# An antibody Fv against a Pasteurellaceae DUF4298 protein

The target was a DUF4298 domain-containing protein from Pasteurellaceae.

Target sequence: MQLKIQCMQDSYDKLLKILPLLIKDPSRLTEAKQLVQQLDEFYQSSEWLELYDRSEEFNIDTRGNYSVLSEDAIWNVLSEFDRLTSISKRDV

Starting heavy (HC) and light (LC) chains, each numbered sequentially: VH: QVQLQESGAEVMKPGASVKISCKATGYDITGYGLEWVKQRPGHGLEWIGEIALQFGSIYYNEKFKGKATFTADTSSNTAYMQLSSLTSEDSAVYYCARFSKSDDYWGQGTTLTVSS VL: DIELTQSPATLSVTPGDSVSLSCRASQSVGSSLHWYQQKSHESPRLLIKYESTRASGIPSRFSGSGSGTDFTLSINSVETEDFGMYFCQQLNDVVFTFGGGTKLEIK

Folding the sequences together gives this model.
Amino acid sequence: MQLKIQCMQDSYDKLLKILPLLIKDPSRLTEAKQLVQQLDEFYQSSEWLELYDRSEEFNIDTRGNYSVLSEDAIWNVLSEFDRLTSISKRDV
Amino acid sequence: QVQLQESGAEVMKPGASVKISCKATGYDITGYGLEWVKQRPGHGLEWIGEIALQFGSIYYNEKFKGKATFTADTSSNTAYMQLSSLTSEDSAVYYCARFSKSDDYWGQGTTLTVSS
Amino acid sequence: DIELTQSPATLSVTPGDSVSLSCRASQSVGSSLHWYQQKSHESPRLLIKYESTRASGIPSRFSGSGSGTDFTLSINSVETEDFGMYFCQQLNDVVFTFGGGTKLEIK
Repeated sequence: MQLKIQCMQDSYDKLLKILPLLIKDPSRLTEAKQLVQQLDEFYQSSEWLELYDRSEEFNIDTRGNYSVLSEDAIWNVLSEFDRLTSISKRDV
Repeated sequence: QVQLQESGAEVMKPGASVKISCKATGYDITGYGLEWVKQRPGHGLEWIGEIALQFGSIYYNEKFKGKATFTADTSSNTAYMQLSSLTSEDSAVYYCARFSKSDDYWGQGTTLTVSS
Repeated sequence: DIELTQSPATLSVTPGDSVSLSCRASQSVGSSLHWYQQKSHESPRLLIKYESTRASGIPSRFSGSGSGTDFTLSINSVETEDFGMYFCQQLNDVVFTFGGGTKLEIK
């Protein structure tokens, strides 16, 4: 359980690093989409809700970022991804 | 308790500039996007734009580019919107808002009156 | 920009009536359509998020339905506290937009 949460946190942290690069470097889009899909599947799962309710039981290394078990961290990053890709659709 | 507290009502002359503040309590503004919305009688609600401090992003509705400028002071947990070159069409109530998955939070609104 | 057209502009009803408010989008917004109530001299209050999900503390007499371009807010057995303005909002595009509103008023 804790290892799975840390894997999701690592994916979230990586997506945060990739997002500012997407407008200038569209080659990162495939990687970003894979991370988004992984995080979205986790966030939509009943497992996420259970882990959220028990979030204080876990010791996750967030590396200074928001936790994927916070209420809106995943929602916020997915929302930003959607906005960035909507801008890109007009140009590609 | 998440709350957004806006600055008080303003009466301004055409051509002036105004800066409206939105102080957040109960959360860190660096974790969420903050929206600005204009409301005029007969014109409904218009989205002005968003400042998303977590991602270093600012998005303006094209209609308000050059009119509105967003800034923030993270040490005071306060966002700002400056409106420049005021005209009577800028007379409105201005809201700051935070959208999230389950709930939204809105400031109480700032009434701006632009008159000679 | 995505236009949201609300109808009717005004509904005059008696408390206890059931009503439906319409919001139509100029292009698909998927499920990213939200409903707000605004009473006189107050800030907007979220009623429904993502077409059908009630916000915290919203009574079950409020319900939302629809998808894509056609959405409905239903109020089953209107209470006196429900009179005011109702707006739809879309968050599916770079530019967020609101409908023009429906005024729910006492007959």

All structures and changes in binding were predicted by computer, and none was measured experimentally.

## CDR-H3 and the light-chain loops

Upon HC S100→G + HC K101→R, the complex was predicted to form less readily than with the starting design, which remained the parent. In CDR-H3, arginine kept lysine's contacts with target Y43, D72 and W75 and also reached W48, but HC T30 lost its hydrogen bond to target Y66. That loss, or added flexibility from glycine, may have outweighed the extra packing.

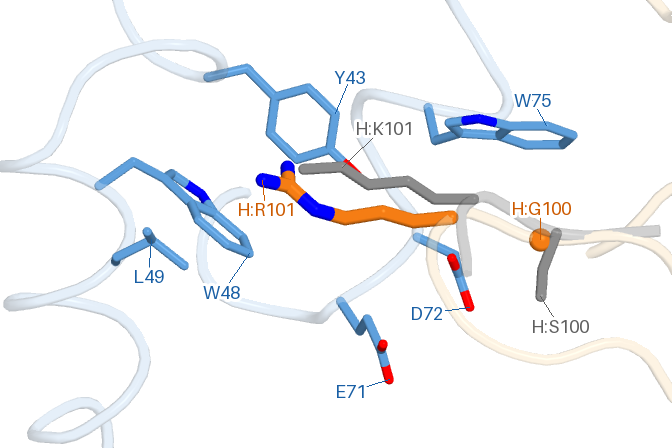
HC K101→R + HC S100→G, with old side chains in gray, new ones in orange, and target residues including Y43, W48 and D72 in blue. Dashes in these pictures mark polar contacts in a single prediction; a bond that most other predictions lack is treated as absent in the text.

When HC Y32→Q + HC S57→H + LC V94→H was introduced, modelled binding was weakened. Glutamine in CDR-H1 lacked tyrosine's hydrogen bond to target D72 and its packing against N76, while histidine in CDR-L3 gave up valine's contacts with target S86 and I87. HC H57 still bonded to target E80 and reached L84, apparently without compensating.

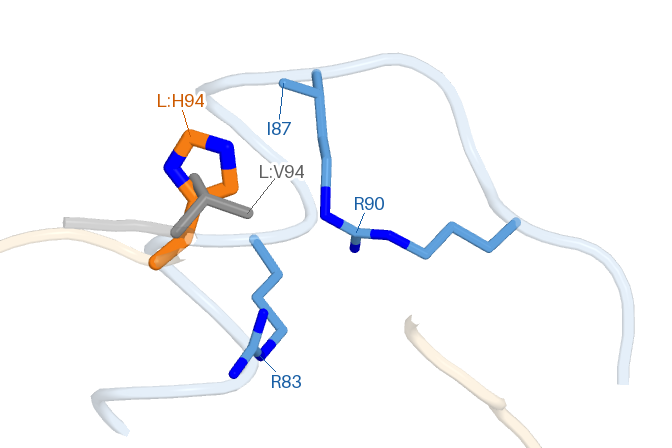
LC V94→H near target R83, I87 and R90, with the old binder superimposed on the new pose.

The verdict on LC S32→Y was a greatly impaired binder in the prediction. This CDR-L1 serine had no consistent contact with the target, and the tyrosine variant could not be placed reliably, so contacts offered no explanation.

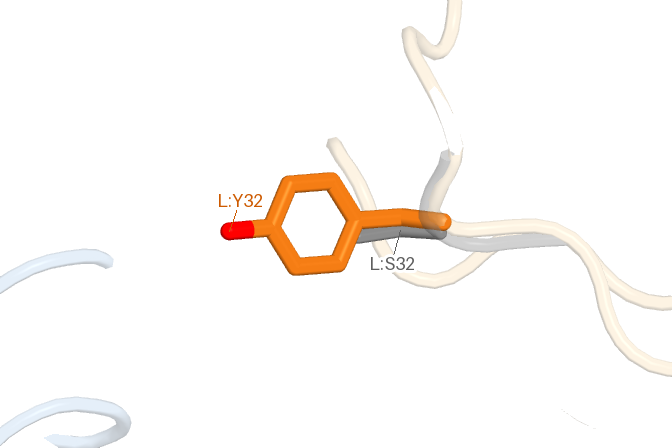
LC S32→Y superimposed on the parent's pose, with no target residue close enough to show.

HC T30→E + LC V94→L made the Fv bind better in the model. Glutamate gave up threonine's hydrogen bond to target Y66. Leucine kept the backbone bond to target R83 and packed against R83, I87 and R90, where valine had met S86 and I87. Its longer side chain plausibly suited the nonpolar stems of the arginines. Both mutations passed into the new parent.

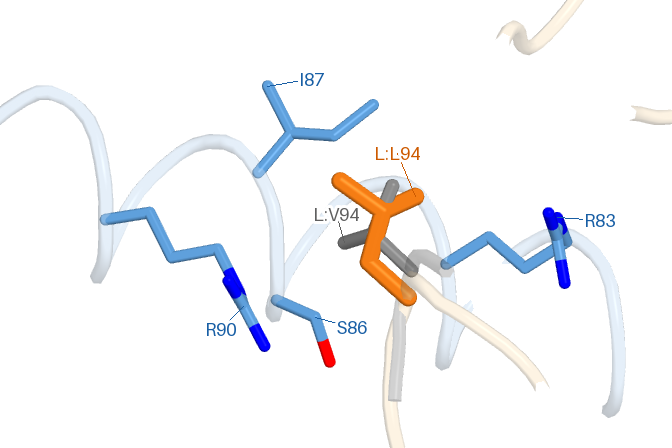
LC V94→L among target R83, S86, I87 and R90.

The predicted affinity of HC E30→T + HC S100→G + LC S32→Y came out far behind the parent's. The replaced residues had made marginal contact at most, and no dependable arrangement of the complex emerged. The tyrosine, already damaging alone, was the likeliest cause.

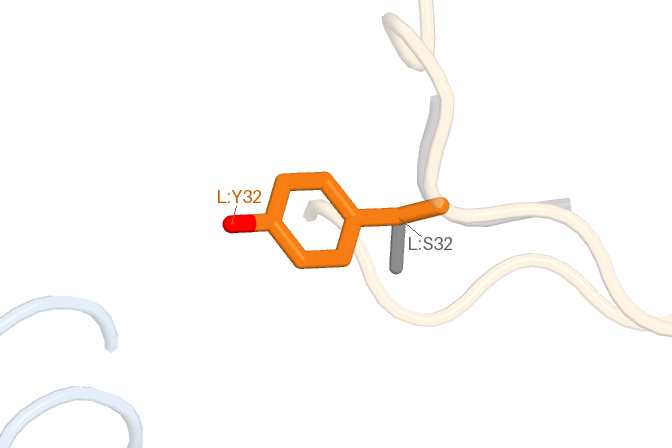
LC S32→Y in this variant, overlaid on the parent's pose with no target residue nearby.

With HC F99→R + LC D93→N + LC L94→T, the computed grip on the target loosened. Asparagine removed the salt bridge to target R90. Threonine hydrogen-bonded to that arginine but packed only against target I87. In CDR-H3, a phenylalanine that had grazed target W75 became a positive charge near target R83, where repulsion would be expected.

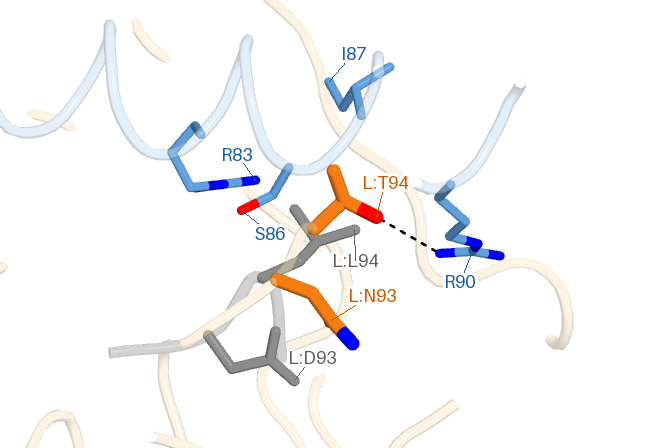
LC L94→T + LC D93→N beside target R83, S86, I87 and R90.

## The heavy-chain loops and the target helices

Upon HC E30→T + HC A52→L + HC S102→F, the modelled complex formed more readily, and this variant became the parent. Serine in CDR-H3 had only brushed target E71, whereas phenylalanine lay against W48, L49, Y52 and E71 and bonded to E71 through its backbone. Covering this largely hydrophobic patch with a ring probably helped, though it was not the only change. The restored threonine again bonded to target Y66, and leucine in CDR-H2 lightly touched target N76, S79 and E80. Nearby, HC R98 gained a salt bridge to target E71, and HC S100 a hydrogen bond to target D72.

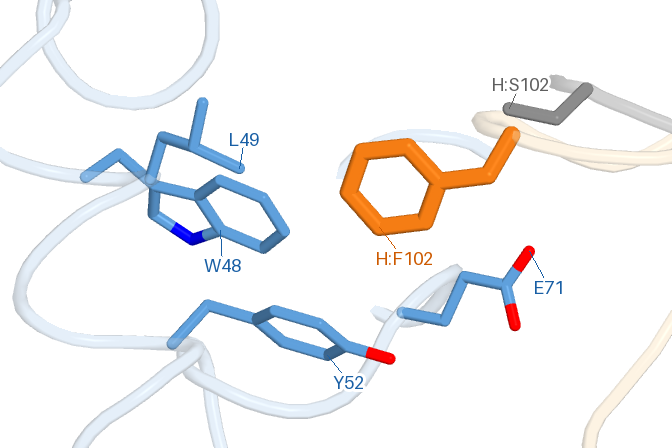
HC S102→F with target W48, L49, Y52 and E71.

When HC F102→S + LC L94→T was introduced into that parent, predicted binding was greatly weakened. Serine hydrogen-bonded to target E71 but left the hydrophobic patch uncovered. Threonine kept leucine's contacts with target D82 and R83 and lost the one with S86. The result suggested that small polar groups were poor substitutes for nonpolar bulk at one or both sites.

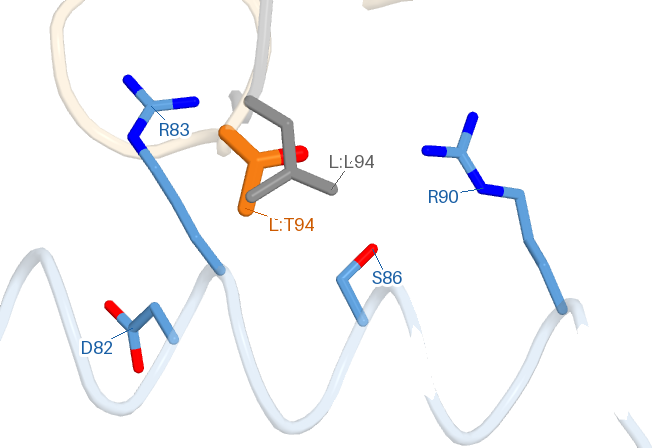
LC L94→T near target D82, R83, S86 and R90.

For HC F55→L + LC Y50→R, the computed verdict was an impaired binder. Leucine in CDR-H2 still met target N76, V77 and E80 but fell short of L16, which the longer phenylalanine had reached. In CDR-L2, tyrosine had skimmed target W75, and arginine found no lasting partner. Either missing ring could have mattered.

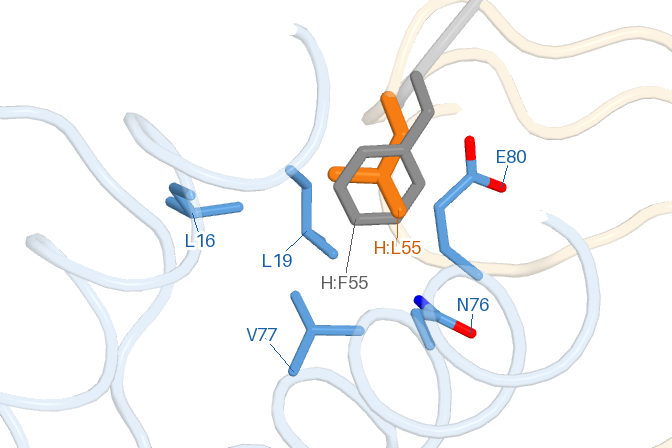
HC F55→L with target L16, L19, N76, V77 and E80.

HC G33→I was predicted to make the Fv bind better, and it was carried forward. Glycine in CDR-H1 had scarcely met target N76, while isoleucine packed against it. Neighbouring contacts shifted too: HC Q54 gained a hydrogen bond to target N76 and HC F99 a backbone bond to target W75, although HC F102 lost its bond to target E71. This mutation stood alone and so earned the credit, probably by filling space that glycine had left empty.

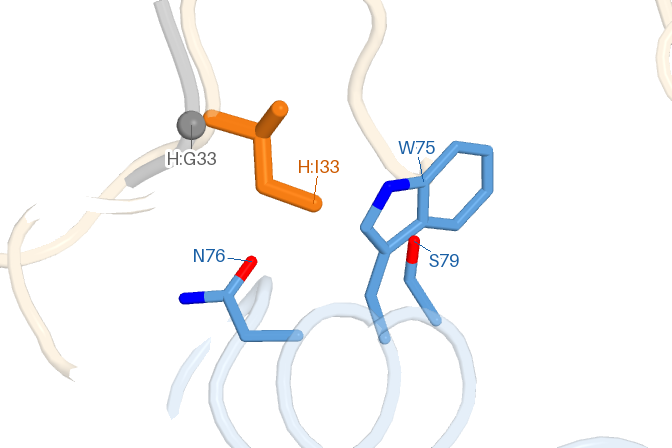
HC G33→I beside target W75, N76 and S79.

Set against the new parent, the modelled affinity of HC F99→R + HC K101→A came out behind. Arginine packed against target W75 but lost the backbone bond to it, and again put a positive charge near target R83. Alanine kept the backbone bond to target D72 but lacked lysine's reach, forfeiting the bond to the target Y43 backbone and the packing against W48 and E71.

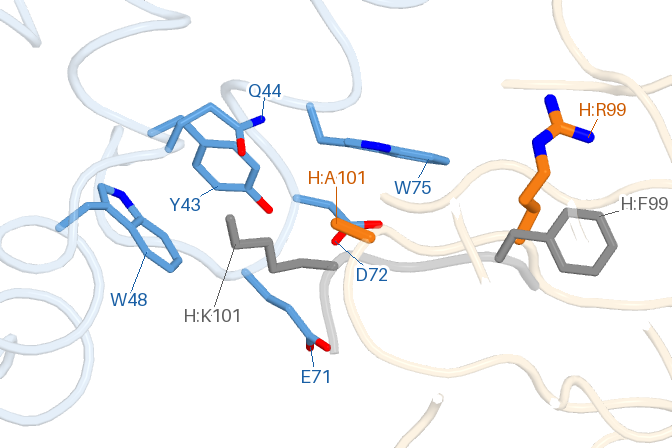
HC K101→A + HC F99→R with target Y43, W48, E71, D72 and W75.

The predicted grip of the HC R98→P + HC F102→L + LC N92→F variant loosened. Proline removed the salt bridge to target E71. Leucine retained target Y52 and E71 but missed W48 and L49, suggesting that this patch called for a broad side chain as well as a hydrophobic one. The CDR-L3 phenylalanine made no stable contact where asparagine had grazed target K89.

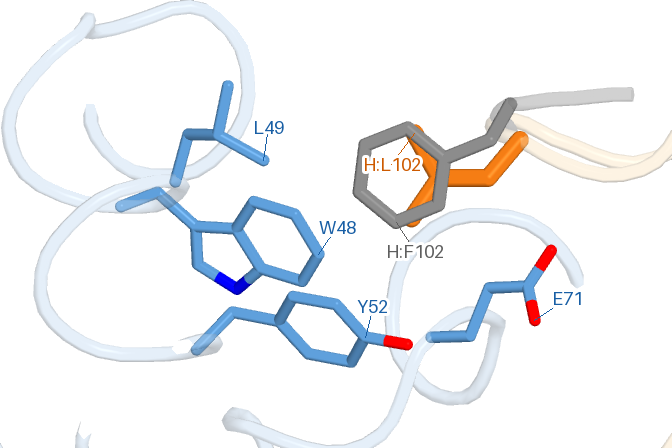
HC F102→L facing target W48, L49, Y52 and E71.

## The light-chain rim and the heavy chain's polar contacts

Upon HC Y32→H + LC S32→Y + LC V95→D, the complex was predicted to form about as readily, and the parent was kept. Histidine preserved the packing against target D72 and added a hydrogen bond, while aspartate, like valine, hardly touched target R83. LC Y32, previously disruptive, now rested against target K89 and R90. The added contacts brought no net gain.

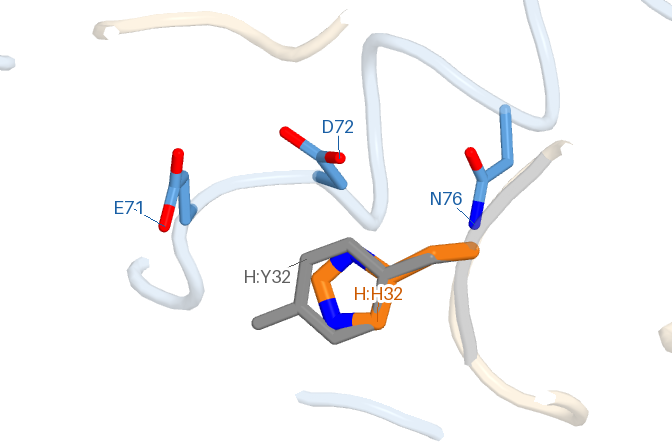
HC Y32→H near target E71, D72 and N76.

When HC E50→L + HC F99→L + LC Y50→F was introduced, computed binding was sharply weakened. HC L50 could not replace glutamate's salt bridge to target R83, HC L99 lost the backbone bond to target W75, and LC F50 lost tyrosine's faint contact with the same tryptophan. HC I33 also stopped packing against target N76. Depriving the target arginine of its counter-charge was one plausible cost among several.

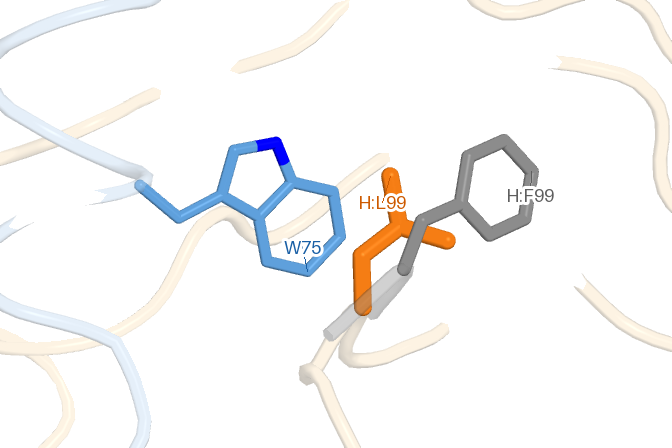
HC F99→L beside target W75.

For LC S32→Y alone, the verdict this time was an equivalent binder in the model, and it was not adopted. Tyrosine reached target K89, which serine had not, while the bonds from HC Q54 to target N76 and HC F99 to target W75 disappeared. The same mutation had badly hurt the starting design, so its effect depended on the surrounding sequence.

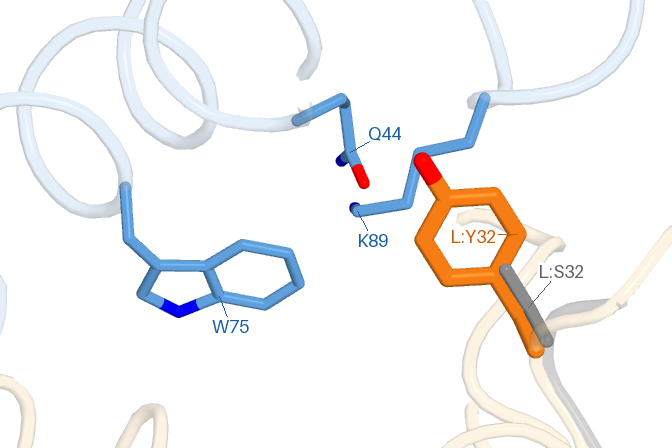
LC S32→Y with target Q44, W75 and K89.

HC I58→T + HC S100→G + LC N92→Y made the Fv bind essentially no differently in the prediction, so the parent stood. Neither residue at HC position 58 engaged the target. Glycine lost serine's hydrogen bond to target D72, whereas tyrosine gained a main-chain bond with target K89 and packing against D91. The gains and losses may have cancelled.

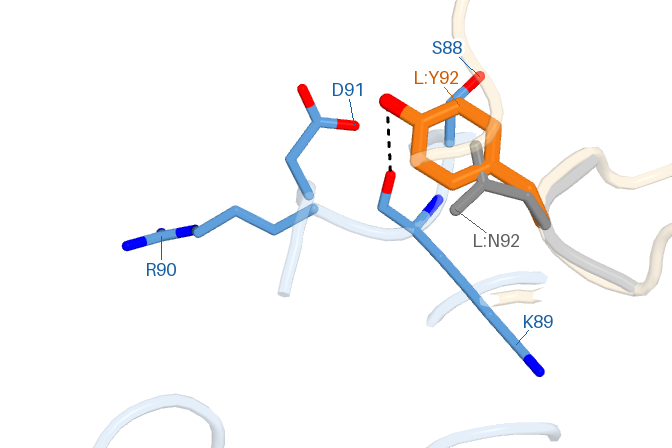
LC N92→Y alongside target S88, K89, R90 and D91.

The expected affinity of HC I33→L + HC S100→E + HC K101→A came out far behind. The replaced residues had engaged target N76, D72 and the surface around Y43, respectively, but the variant's placement was too uncertain to read new contacts. Adding a negative charge and removing a positive one beside the acidic target E71 and D72 could well have been unfavorable.

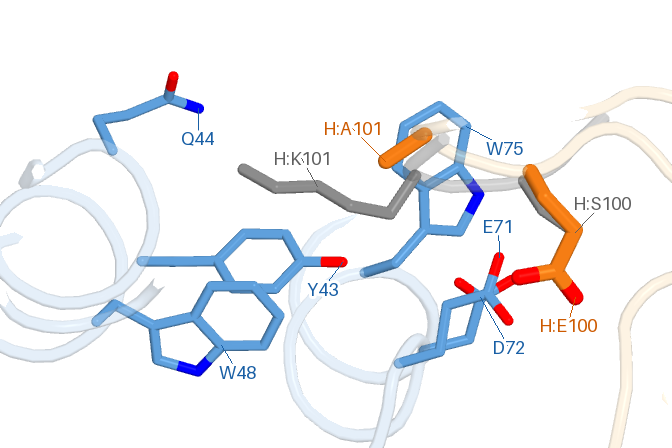
HC K101→A + HC S100→E overlaid on the parent's pose, near target Y43, W48, E71, D72 and W75.

With HC E50→K + HC S100→N + LC V95→I, the modelled grip loosened. Lysine abolished the salt bridge to target R83 and only grazed S79, and HC Y59 lost its bond to target E80. Isoleucine lost valine's marginal contact with target R83. Asparagine bonded to both target E71 and D72, where serine had bonded only to D72, but this apparently could not offset the losses.

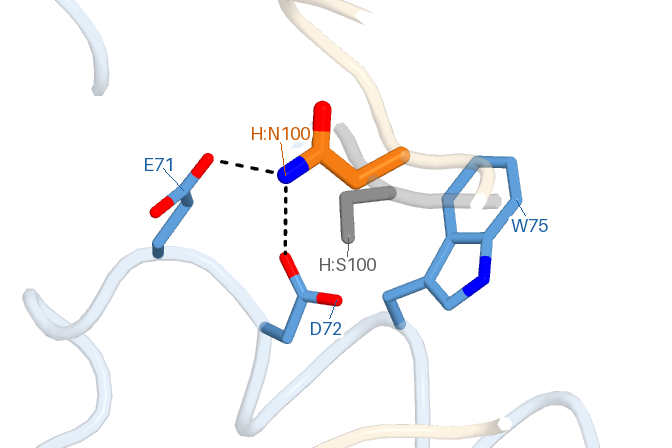
HC S100→N with target E71, D72 and W75.

## The whole interface

The best design combined HC G33→I + HC A52→L + HC S102→F + LC V94→L, with HC T30 back to its original identity. It was predicted to bind far better than the starting Fv, and its interface was modelled with confidence.

Final sequences: VH: QVQLQESGAEVMKPGASVKISCKATGYDITGYILEWVKQRPGHGLEWIGEILLQFGSIYYNEKFKGKATFTADTSSNTAYMQLSSLTSEDSAVYYCARFSKFDDYWGQGTTLTVSS VL: DIELTQSPATLSVTPGDSVSLSCRASQSVGSSLHWYQQKSHESPRLLIKYESTRASGIPSRFSGSGSGTDFTLSINSVETEDFGMYFCQQLNDLVFTFGGGTKLEIK

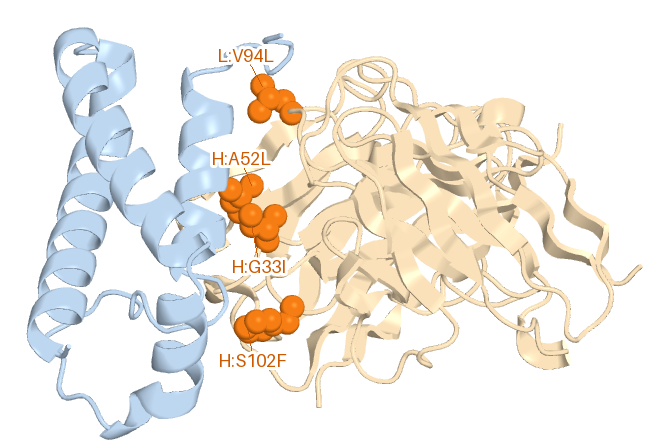
The final complex, with the target in pale blue, the binder in pale orange and side chains that differ from the start as orange spheres.

The predictions favored nonpolar bulk at a few sites: an aromatic ring at HC 102 over target W48, L49 and Y52, isoleucine at HC 33 against target N76, phenylalanine at HC 55 reaching target L16, and leucine at LC 94 along target R83. Of these, only the isoleucine was tested alone.

They also favored complementary charges, with HC E50 paired to target R83, HC R98 paired to target E71, and the long HC K101 spanning target Y43, W48 and E71. Hydrogen bonds completed the interface, from HC T30 to target Y66, HC Q54 to target Y12 and N76, HC S100 to target D72, and HC S57 and HC Y59 to target E80.

The predictions disfavored variants that broke those salt bridges, put arginine at HC 99 near target R83, brought an acid toward target E71 and D72, or shortened the side chains at HC 55, HC 101 or HC 102. Variants with extra aromatic rings at LC 32 or LC 92 were neutral at best, even when they made new contacts.